Q: The target is an anti-anti-sigma regulatory factor from Aquimonas: MSTIQIPEDLGIEAAEPLLEQLRGLAKGKKPLKLDGSKVSRLHAASLQVLAALVLQRRGAGLETQIENPSDEFKAAARISGLGGLFGWSSP
The starting nanobody, numbered sequentially, is: QVQLQESGGGLVQAGGSLRLSCTVSGRTGRNYLLGWFRQAAGKGREFVAAMFPEIGMTYHTDSVKGRFTISKDSAKNTMYLQMNSLKPEDTAVYYCAHTDSAESYDDPSNYDNWGQGTQVTVSS

Predicted structure:
């Protein structure tokens, strides 16, 4: 089982391509693990795409986890109230 | 129709490095996946690495993690597999593969288009 490496730059321009690429992964039945350790630029739109992936898969009973979040990733999730969804820390 | 062509294989000593290239031509969907697989003599095709080229999300099997890196040239339709710290057990024919819709990136049966393969031989 391999962990998916989230790329470093997820600015506003990345949100639409990210959504399109993750749509296929959202359909997969295997547990999905993503590594957030390299994320250095994360726009709220791209964060919402990642949150939607997690919500959709968990609603279908499919294991989904974003692991090893960078400080930038944690900060963006905290500001947006999404830390609880990702399972990292309390709001 | 998507067509794939590998290059860059060859003979190298253990501990050495090679970079494989995969040129992708033809029409792809926006949510497509490119992968590297390898086949040692007498074995099936084994997952090595994959990526979603548009955004750059990547996957590597555990046995090559930290040694092999999948990437794409931003100006070309070319995917690469940089192979460092090569071991004799990495000897195989390496194939690149493509699918427009993959639920399982590490299963060769889910890929629709394949290259012809390039031989990598690592001597001890």
């Amino acid at each position: 089982m391999s962990t998916i490496q989230i790329p470093e730059d997820l600015g506003i321009e990345a949100a639409e391509p990210l959504l399109e690429q993750l749509r296929g992964l959202a359909k997969g039945k295997k547990p999905l693990k993503l590594d957030g350790s390299k994320v250095s630029r994360l726009h709220a739109a791209s964060l919402q795409v990642l949150a939607a992936l997690v919500l959709q898969r968990r609603g279908a009973g499919l294991e989904t986890q974003i692991e090893n979040p960078s400080d930038e990733f944690k900060a963006a999730a905290r500001i947006s109230g999404l830390g609880g969804l990702f399972g990292w820390s309390s709001p | 129709q998507v067509q794939l062509q590998e290059s860059g294989g060859g003979l190298v000593q253990a501990g050495g490095s090679l970079r494989l290239s995969c040129t992708v031509s033809g029409r792809t969907g926006r949510n497509y996946l490119l992968g590297w697989f390898r086949q040692a003599a007498g074995k099936g095709r084994e997952f090595v690495a994959a990526m979603f080229p548009e955004i750059g999300m990547t996957y590597h099997t555990d046995s090559v993690k930290g040694r092999f890196t999948i990437s794409k040239d931003s100006a070309k339709n070319t995917m690469y597999l940089q192979m460092n710290s090569l071991k004799p057990e990495d000897t195989a024919v390496y194939y690149c593969a493509h699918t427009d819709s993959a639920e399982s990136y590490d299963d060769p049966s889910n890929y629709d288009n394949w290259g012809q393969g390039t031989q990598v031989t690592v001597s001890s």

A: All structures and effects of sequence changes described here are inferred from computer predictions, not measured.

Q: What does M57→Q in the binder's CDR2 do?

A: It is predicted to impair binding. Glutamine replaces a hydrophobic side chain with a polar one, but neither design has a reliable placement on the target, so no contact explains the result. The starting design remains the incumbent.

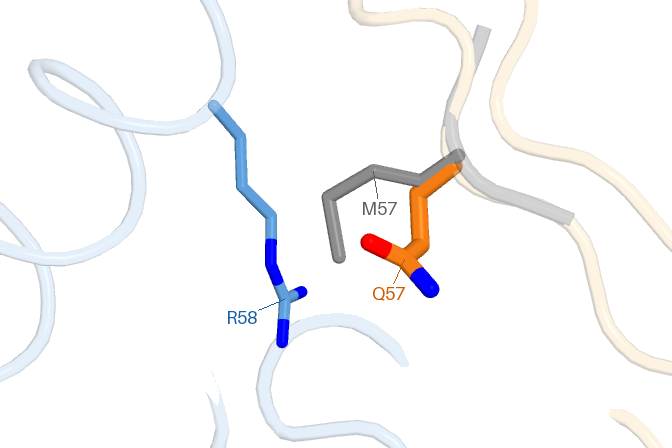
M57→Q near target R58, with the old binder laid onto the new pose; in close-ups the old side chain is gray, the new one orange and target residues blue. Dashes in these pictures mark polar contacts in a single prediction; only those that persist from model to model count as bonds in the text.

Q: What about E54→F together with Y59→R, both in CDR2?

A: Predicted affinity falls. One position trades an acid for a ring and the other a ring for a positive charge. With the pose still uncertain, neither can be singled out, and both are dropped.

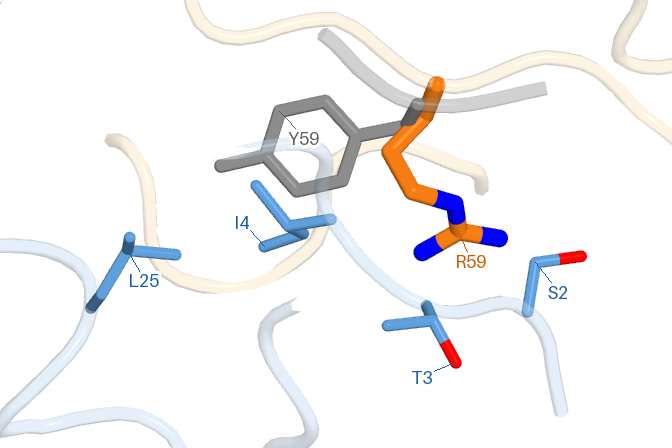
Y59→R with target S2, T3, I4 and L25.

Q: How does D106→Y in CDR3 fare?

A: Predicted binding is reduced. The loop exchanges a negative charge for a bulky aromatic group, but there are no dependable contacts to interpret. D106 stays.

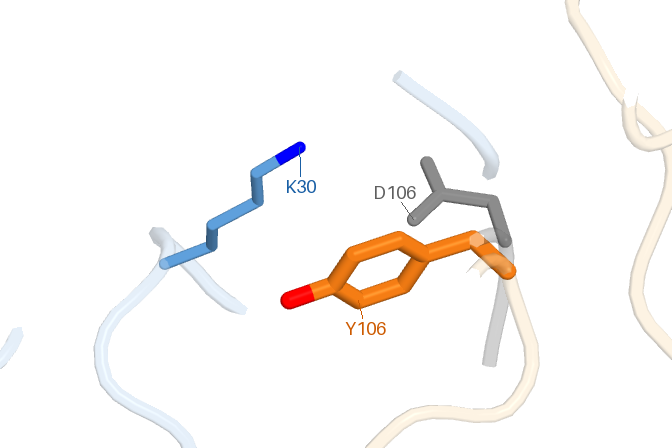
D106→Y with target K30.

Q: And T58→D in CDR2?

A: This substitution is predicted to be damaging and is discarded. Aspartate adds charge and generally suits strands less than threonine does, though the unsettled pose leaves the cause open.

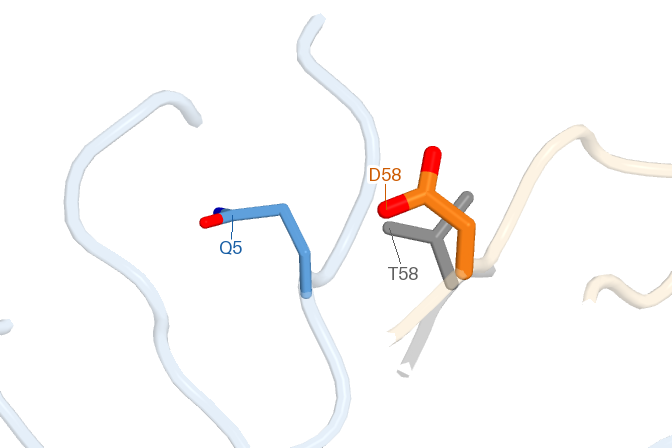
T58→D with target Q5.

Q: What happens with S104→D in CDR3?

A: It is predicted to be tolerated, without a gain. The extra negative charge brings no defined binding mode, and the incumbent stands.

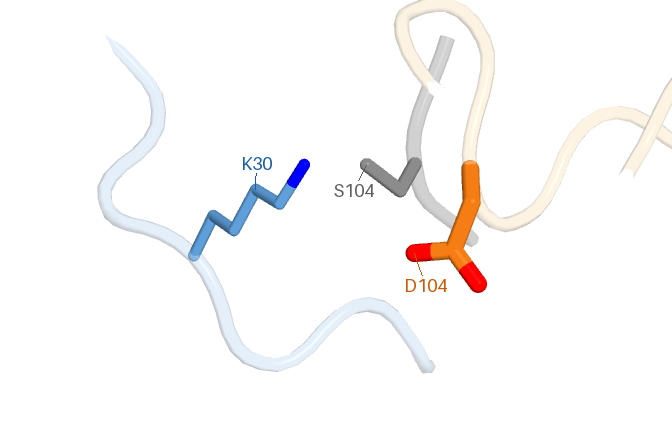
S104→D with target K30.

Q: And S104→Y at the same position?

A: Predicted affinity falls, so serine stays. Since aspartate is tolerated, tyrosine's bulk may be the difficulty, but no trustworthy contacts confirm that.

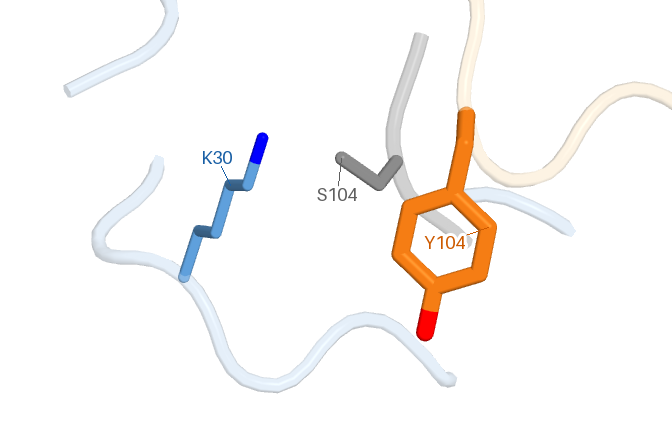
S104→Y with target K30.

Q: What comes of Y105→W with D106→N in CDR3?

A: The pair is predicted to impair binding and is set aside. It enlarges a ring and neutralizes its neighbor, and the model still cannot place the binder with confidence.

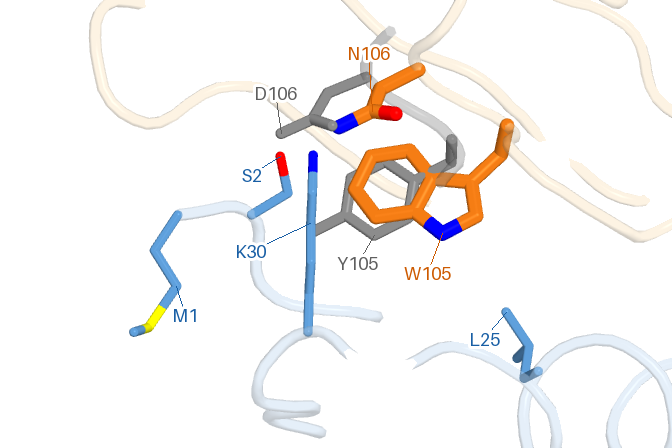
Y105→W and D106→N with target M1, S2, L25 and K30.

Q: Moving to CDR1, what does R30→Y do?

A: Predicted binding is reduced, and arginine is retained. Tyrosine removes a flexible, positively charged side chain, but any partner it had is uncertain.

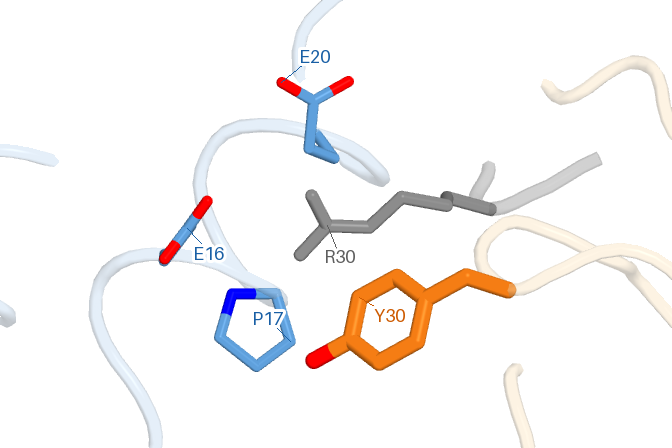
R30→Y with target E16, P17 and E20.

Q: What if R30→N is combined with S101→P in CDR3?

A: The combination is predicted to be damaging. It removes the same charge while proline restricts the CDR3 backbone. The effects cannot be separated, and the docking remains ambiguous, so neither is kept.

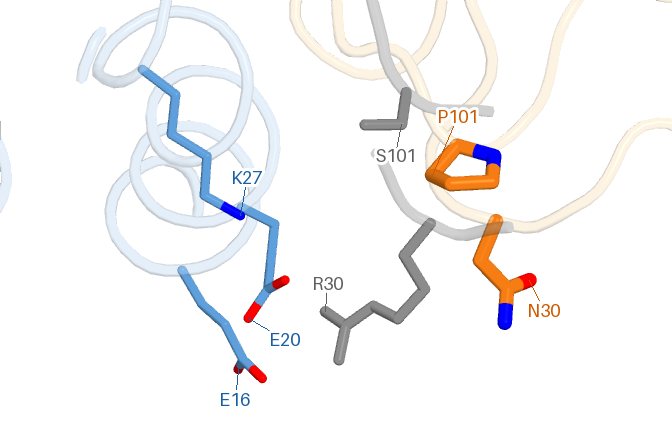
R30→N and S101→P with target E16, E20 and K27.

Q: How about I55→S in CDR2?

A: Predicted affinity falls. Serine offers much less hydrophobic surface, although no reliable pose shows what is lost. The starting design is still the incumbent.

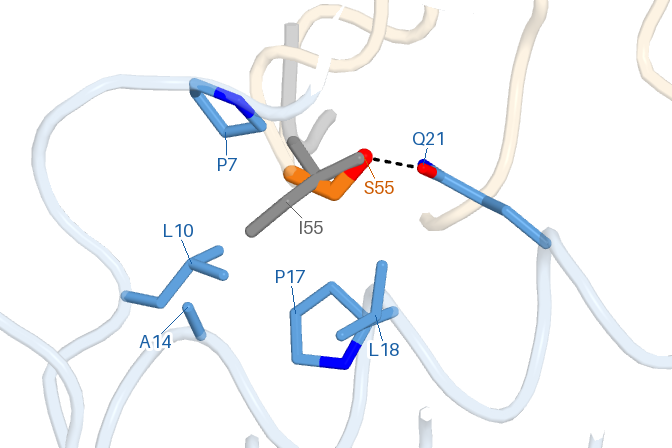
I55→S with target P7, L10, A14, P17, L18 and Q21.

Q: What does F52→T in CDR2 do?

A: Predicted binding is greatly improved. Where the phenylalanine design has no settled pose, T52 now rests against Q21 in a target helix. The large ring may have kept the binder from seating there, while the small, polar threonine leaves room. This becomes the incumbent.

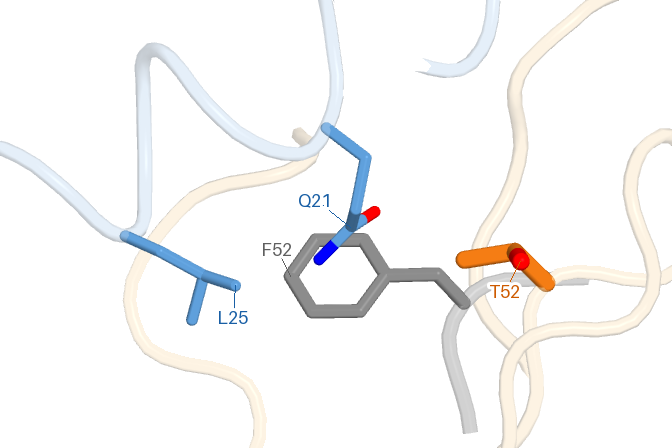
F52→T with target Q21 and L25.

Q: On that background, what about D112→P in CDR3?

A: It is predicted to be advantageous and is carried forward. Neither residue touches the target consistently. Elsewhere, binder N31 shifts its hydrogen bond from the side chain of target E20 to its backbone. Proline may help indirectly by shaping CDR3, but the contacts do not establish that.

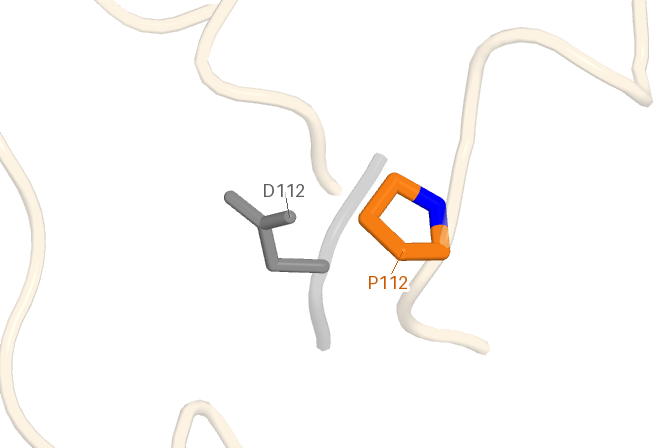
D112→P, with no target residue close enough to be drawn.

Q: What follows from R30→H with N31→Y in CDR1?

A: Predicted binding is essentially unchanged. R30's salt bridge to target E20 disappears, and histidine finds no lasting partner. N31 lies against target E20 and Q21, hydrogen bonding to the E20 backbone; the longer tyrosine instead bonds to E16 and lies across E16, P17 and E20. Binder M57 also gains contact with target I4. Gains and losses may cancel, and the incumbent stays.

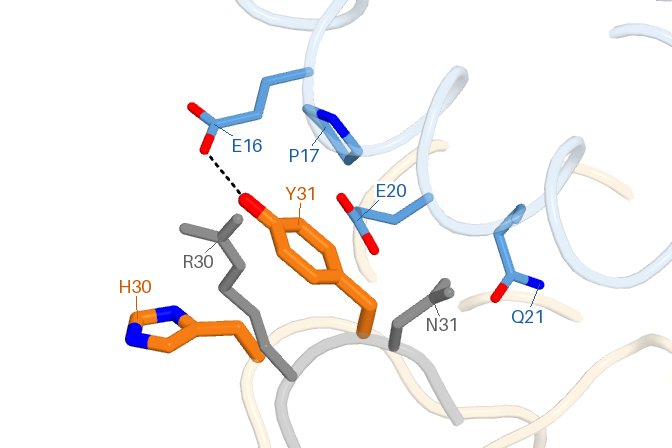
N31→Y and R30→H with target E16, P17, E20 and Q21.

Q: What about reversing a CDR2 charge with E54→K?

A: It is predicted to be tolerated, but is not adopted. Both side chains lean on target P17, suggesting that their carbon stems matter more than their charges. Binder N31 also reaches P17 and moves its hydrogen bond back to the E20 side chain.

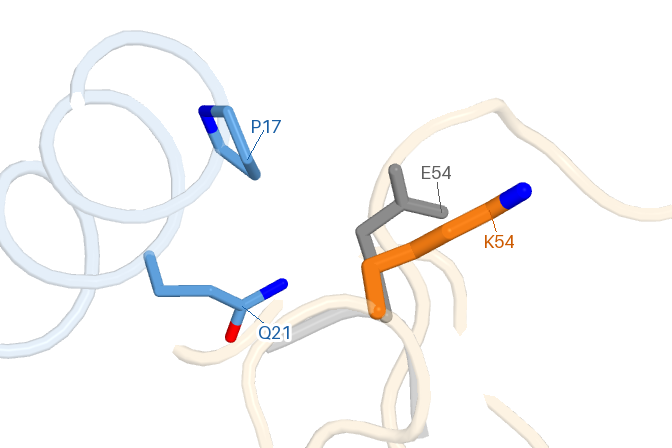
E54→K with target P17 and Q21.

Q: How does T52→N in CDR2 fare alongside A102→L in CDR3?

A: Predicted affinity rises sharply. T52 simply touches target Q21, whereas the N52 amide hydrogen bonds to it. A102 contacts target L25; the larger leucine instead lies against E20 and Q21, and its backbone also bonds to Q21.

Binder N31 gives up its packing and backbone bond at target E20, bonding instead to that side chain and to the backbone of P17, which it also touches. Engaging Q21 from two loops plausibly explains the gain, though neither substitution can take the credit alone. Both enter the incumbent.

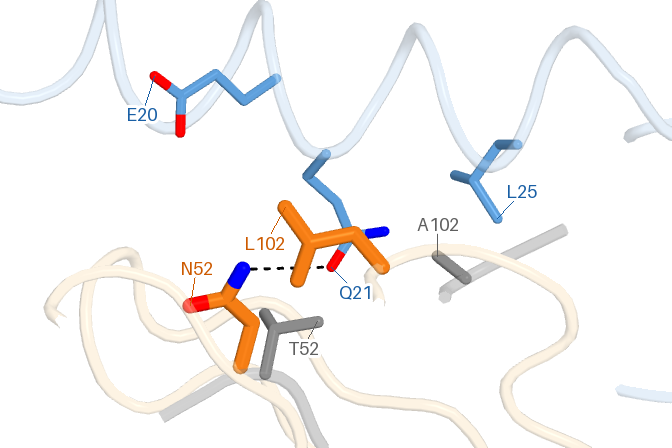
A102→L and T52→N with target E20, Q21 and L25.

Q: What do G56→S in CDR2 and E103→S in CDR3 do together?

A: Predicted binding is about the same. Position 56 only grazes target P7 with either residue. E103 touches target G24 and K27 and forms a salt bridge with K27, while serine keeps just the G24 contact. That bridge therefore seems dispensable, at least in this pairing. The incumbent is retained.

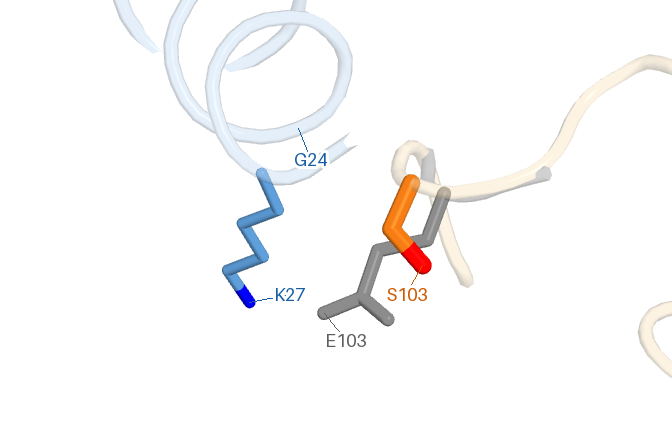
E103→S with target G24 and K27.

Q: And G56→S paired with S109→N in CDR3?

A: These are predicted to be tolerated, with no benefit, and are not kept. S56 again brushes target P7, and position 109 has no stable target contact before or after. Both appear peripheral.

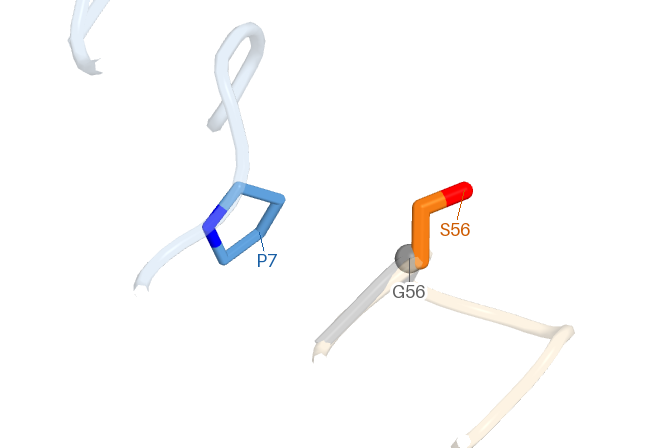
G56→S with target P7.

Q: What happens with L102→A and D106→K in CDR3?

A: They are predicted to impair binding. Alanine returns to target L25, losing leucine's contacts with E20 and Q21, including the backbone hydrogen bond. D106 lightly touches target S2 and K30; lysine retains only S2 and might be repelled by K30.

Binder N52 gains packing against Q21, but binder N31 loses its P17 packing and E20 hydrogen bond, and M57 loses target I6. Removing leucine is a plausible cause, although the charge reversal may contribute. The incumbent stands.

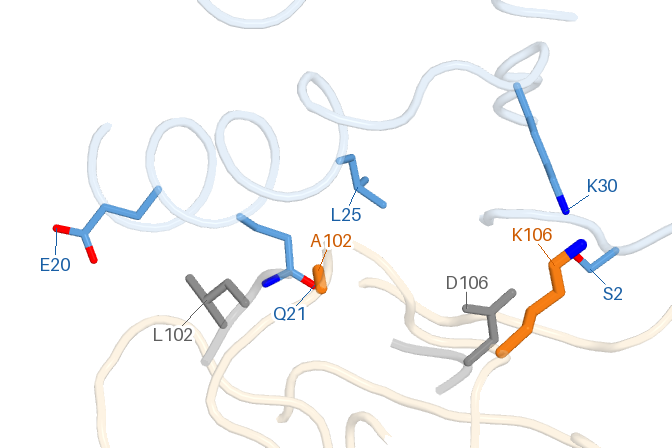
L102→A and D106→K with target S2, E20, Q21, L25 and K30.

Q: Which design is best overall?

A: The one carrying F52→N (by way of threonine), A102→L and D112→P. It has a confidently modelled interface and far better predicted binding than the start.

Its sequence is: QVQLQESGGGLVQAGGSLRLSCTVSGRTGRNYLLGWFRQAAGKGREFVAAMNPEIGMTYHTDSVKGRFTISKDSAKNTMYLQMNSLKPEDTAVYYCAHTDSLESYDDPSNYPNWGQGTQVTVSS

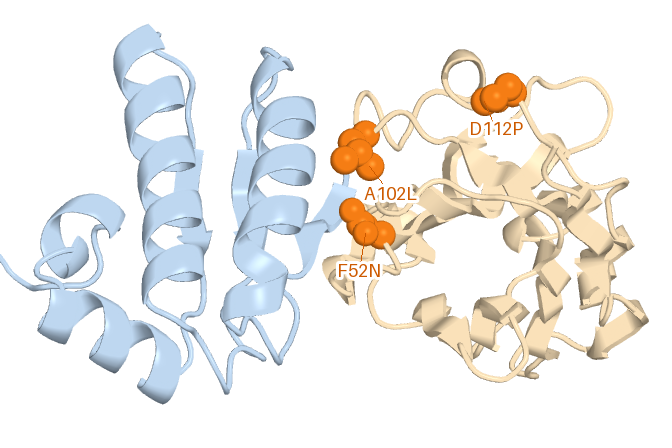
The final complex, with the target pale blue, the binder pale orange and side chains that differ from the start as orange spheres.

Q: What does this target want from a binder?

A: The predictions favor gripping its N-terminal strand and the neighboring helix together. Along the strand, binder T58, H60 and D62 form backbone hydrogen bonds with target Q5, T3 and M1, respectively. Framework residues D62 and K65 add side-chain contacts at T3. Hydrophobic and aromatic side chains cover the adjoining surface: binder M57 meets target I4, I6 and P7, I55 meets P17, L18 and Q21, and Y59 and Y105 both reach L25.

On the helix, target Q21 is the hub, hydrogen bonded by binder N52, Y59 and the backbone of L102. The predictions favor a compact polar residue at 52, paired with leucine at 102, and a hydrogen-bonding residue at 31 facing the stretch from target E16 to E20. Proline at 112 is favored despite having no steady contact.

Charge appears less decisive at binder 54 and 103, and small changes at 56 and 109 make little predicted difference. The predictions disfavor phenylalanine at 52, and shrinking 102 while making 106 positive. They also discourage glutamine at 57, serine at 55, aspartate at 58 and tyrosine at 30, 104 or 106, although those comparisons come from designs with uncertain poses.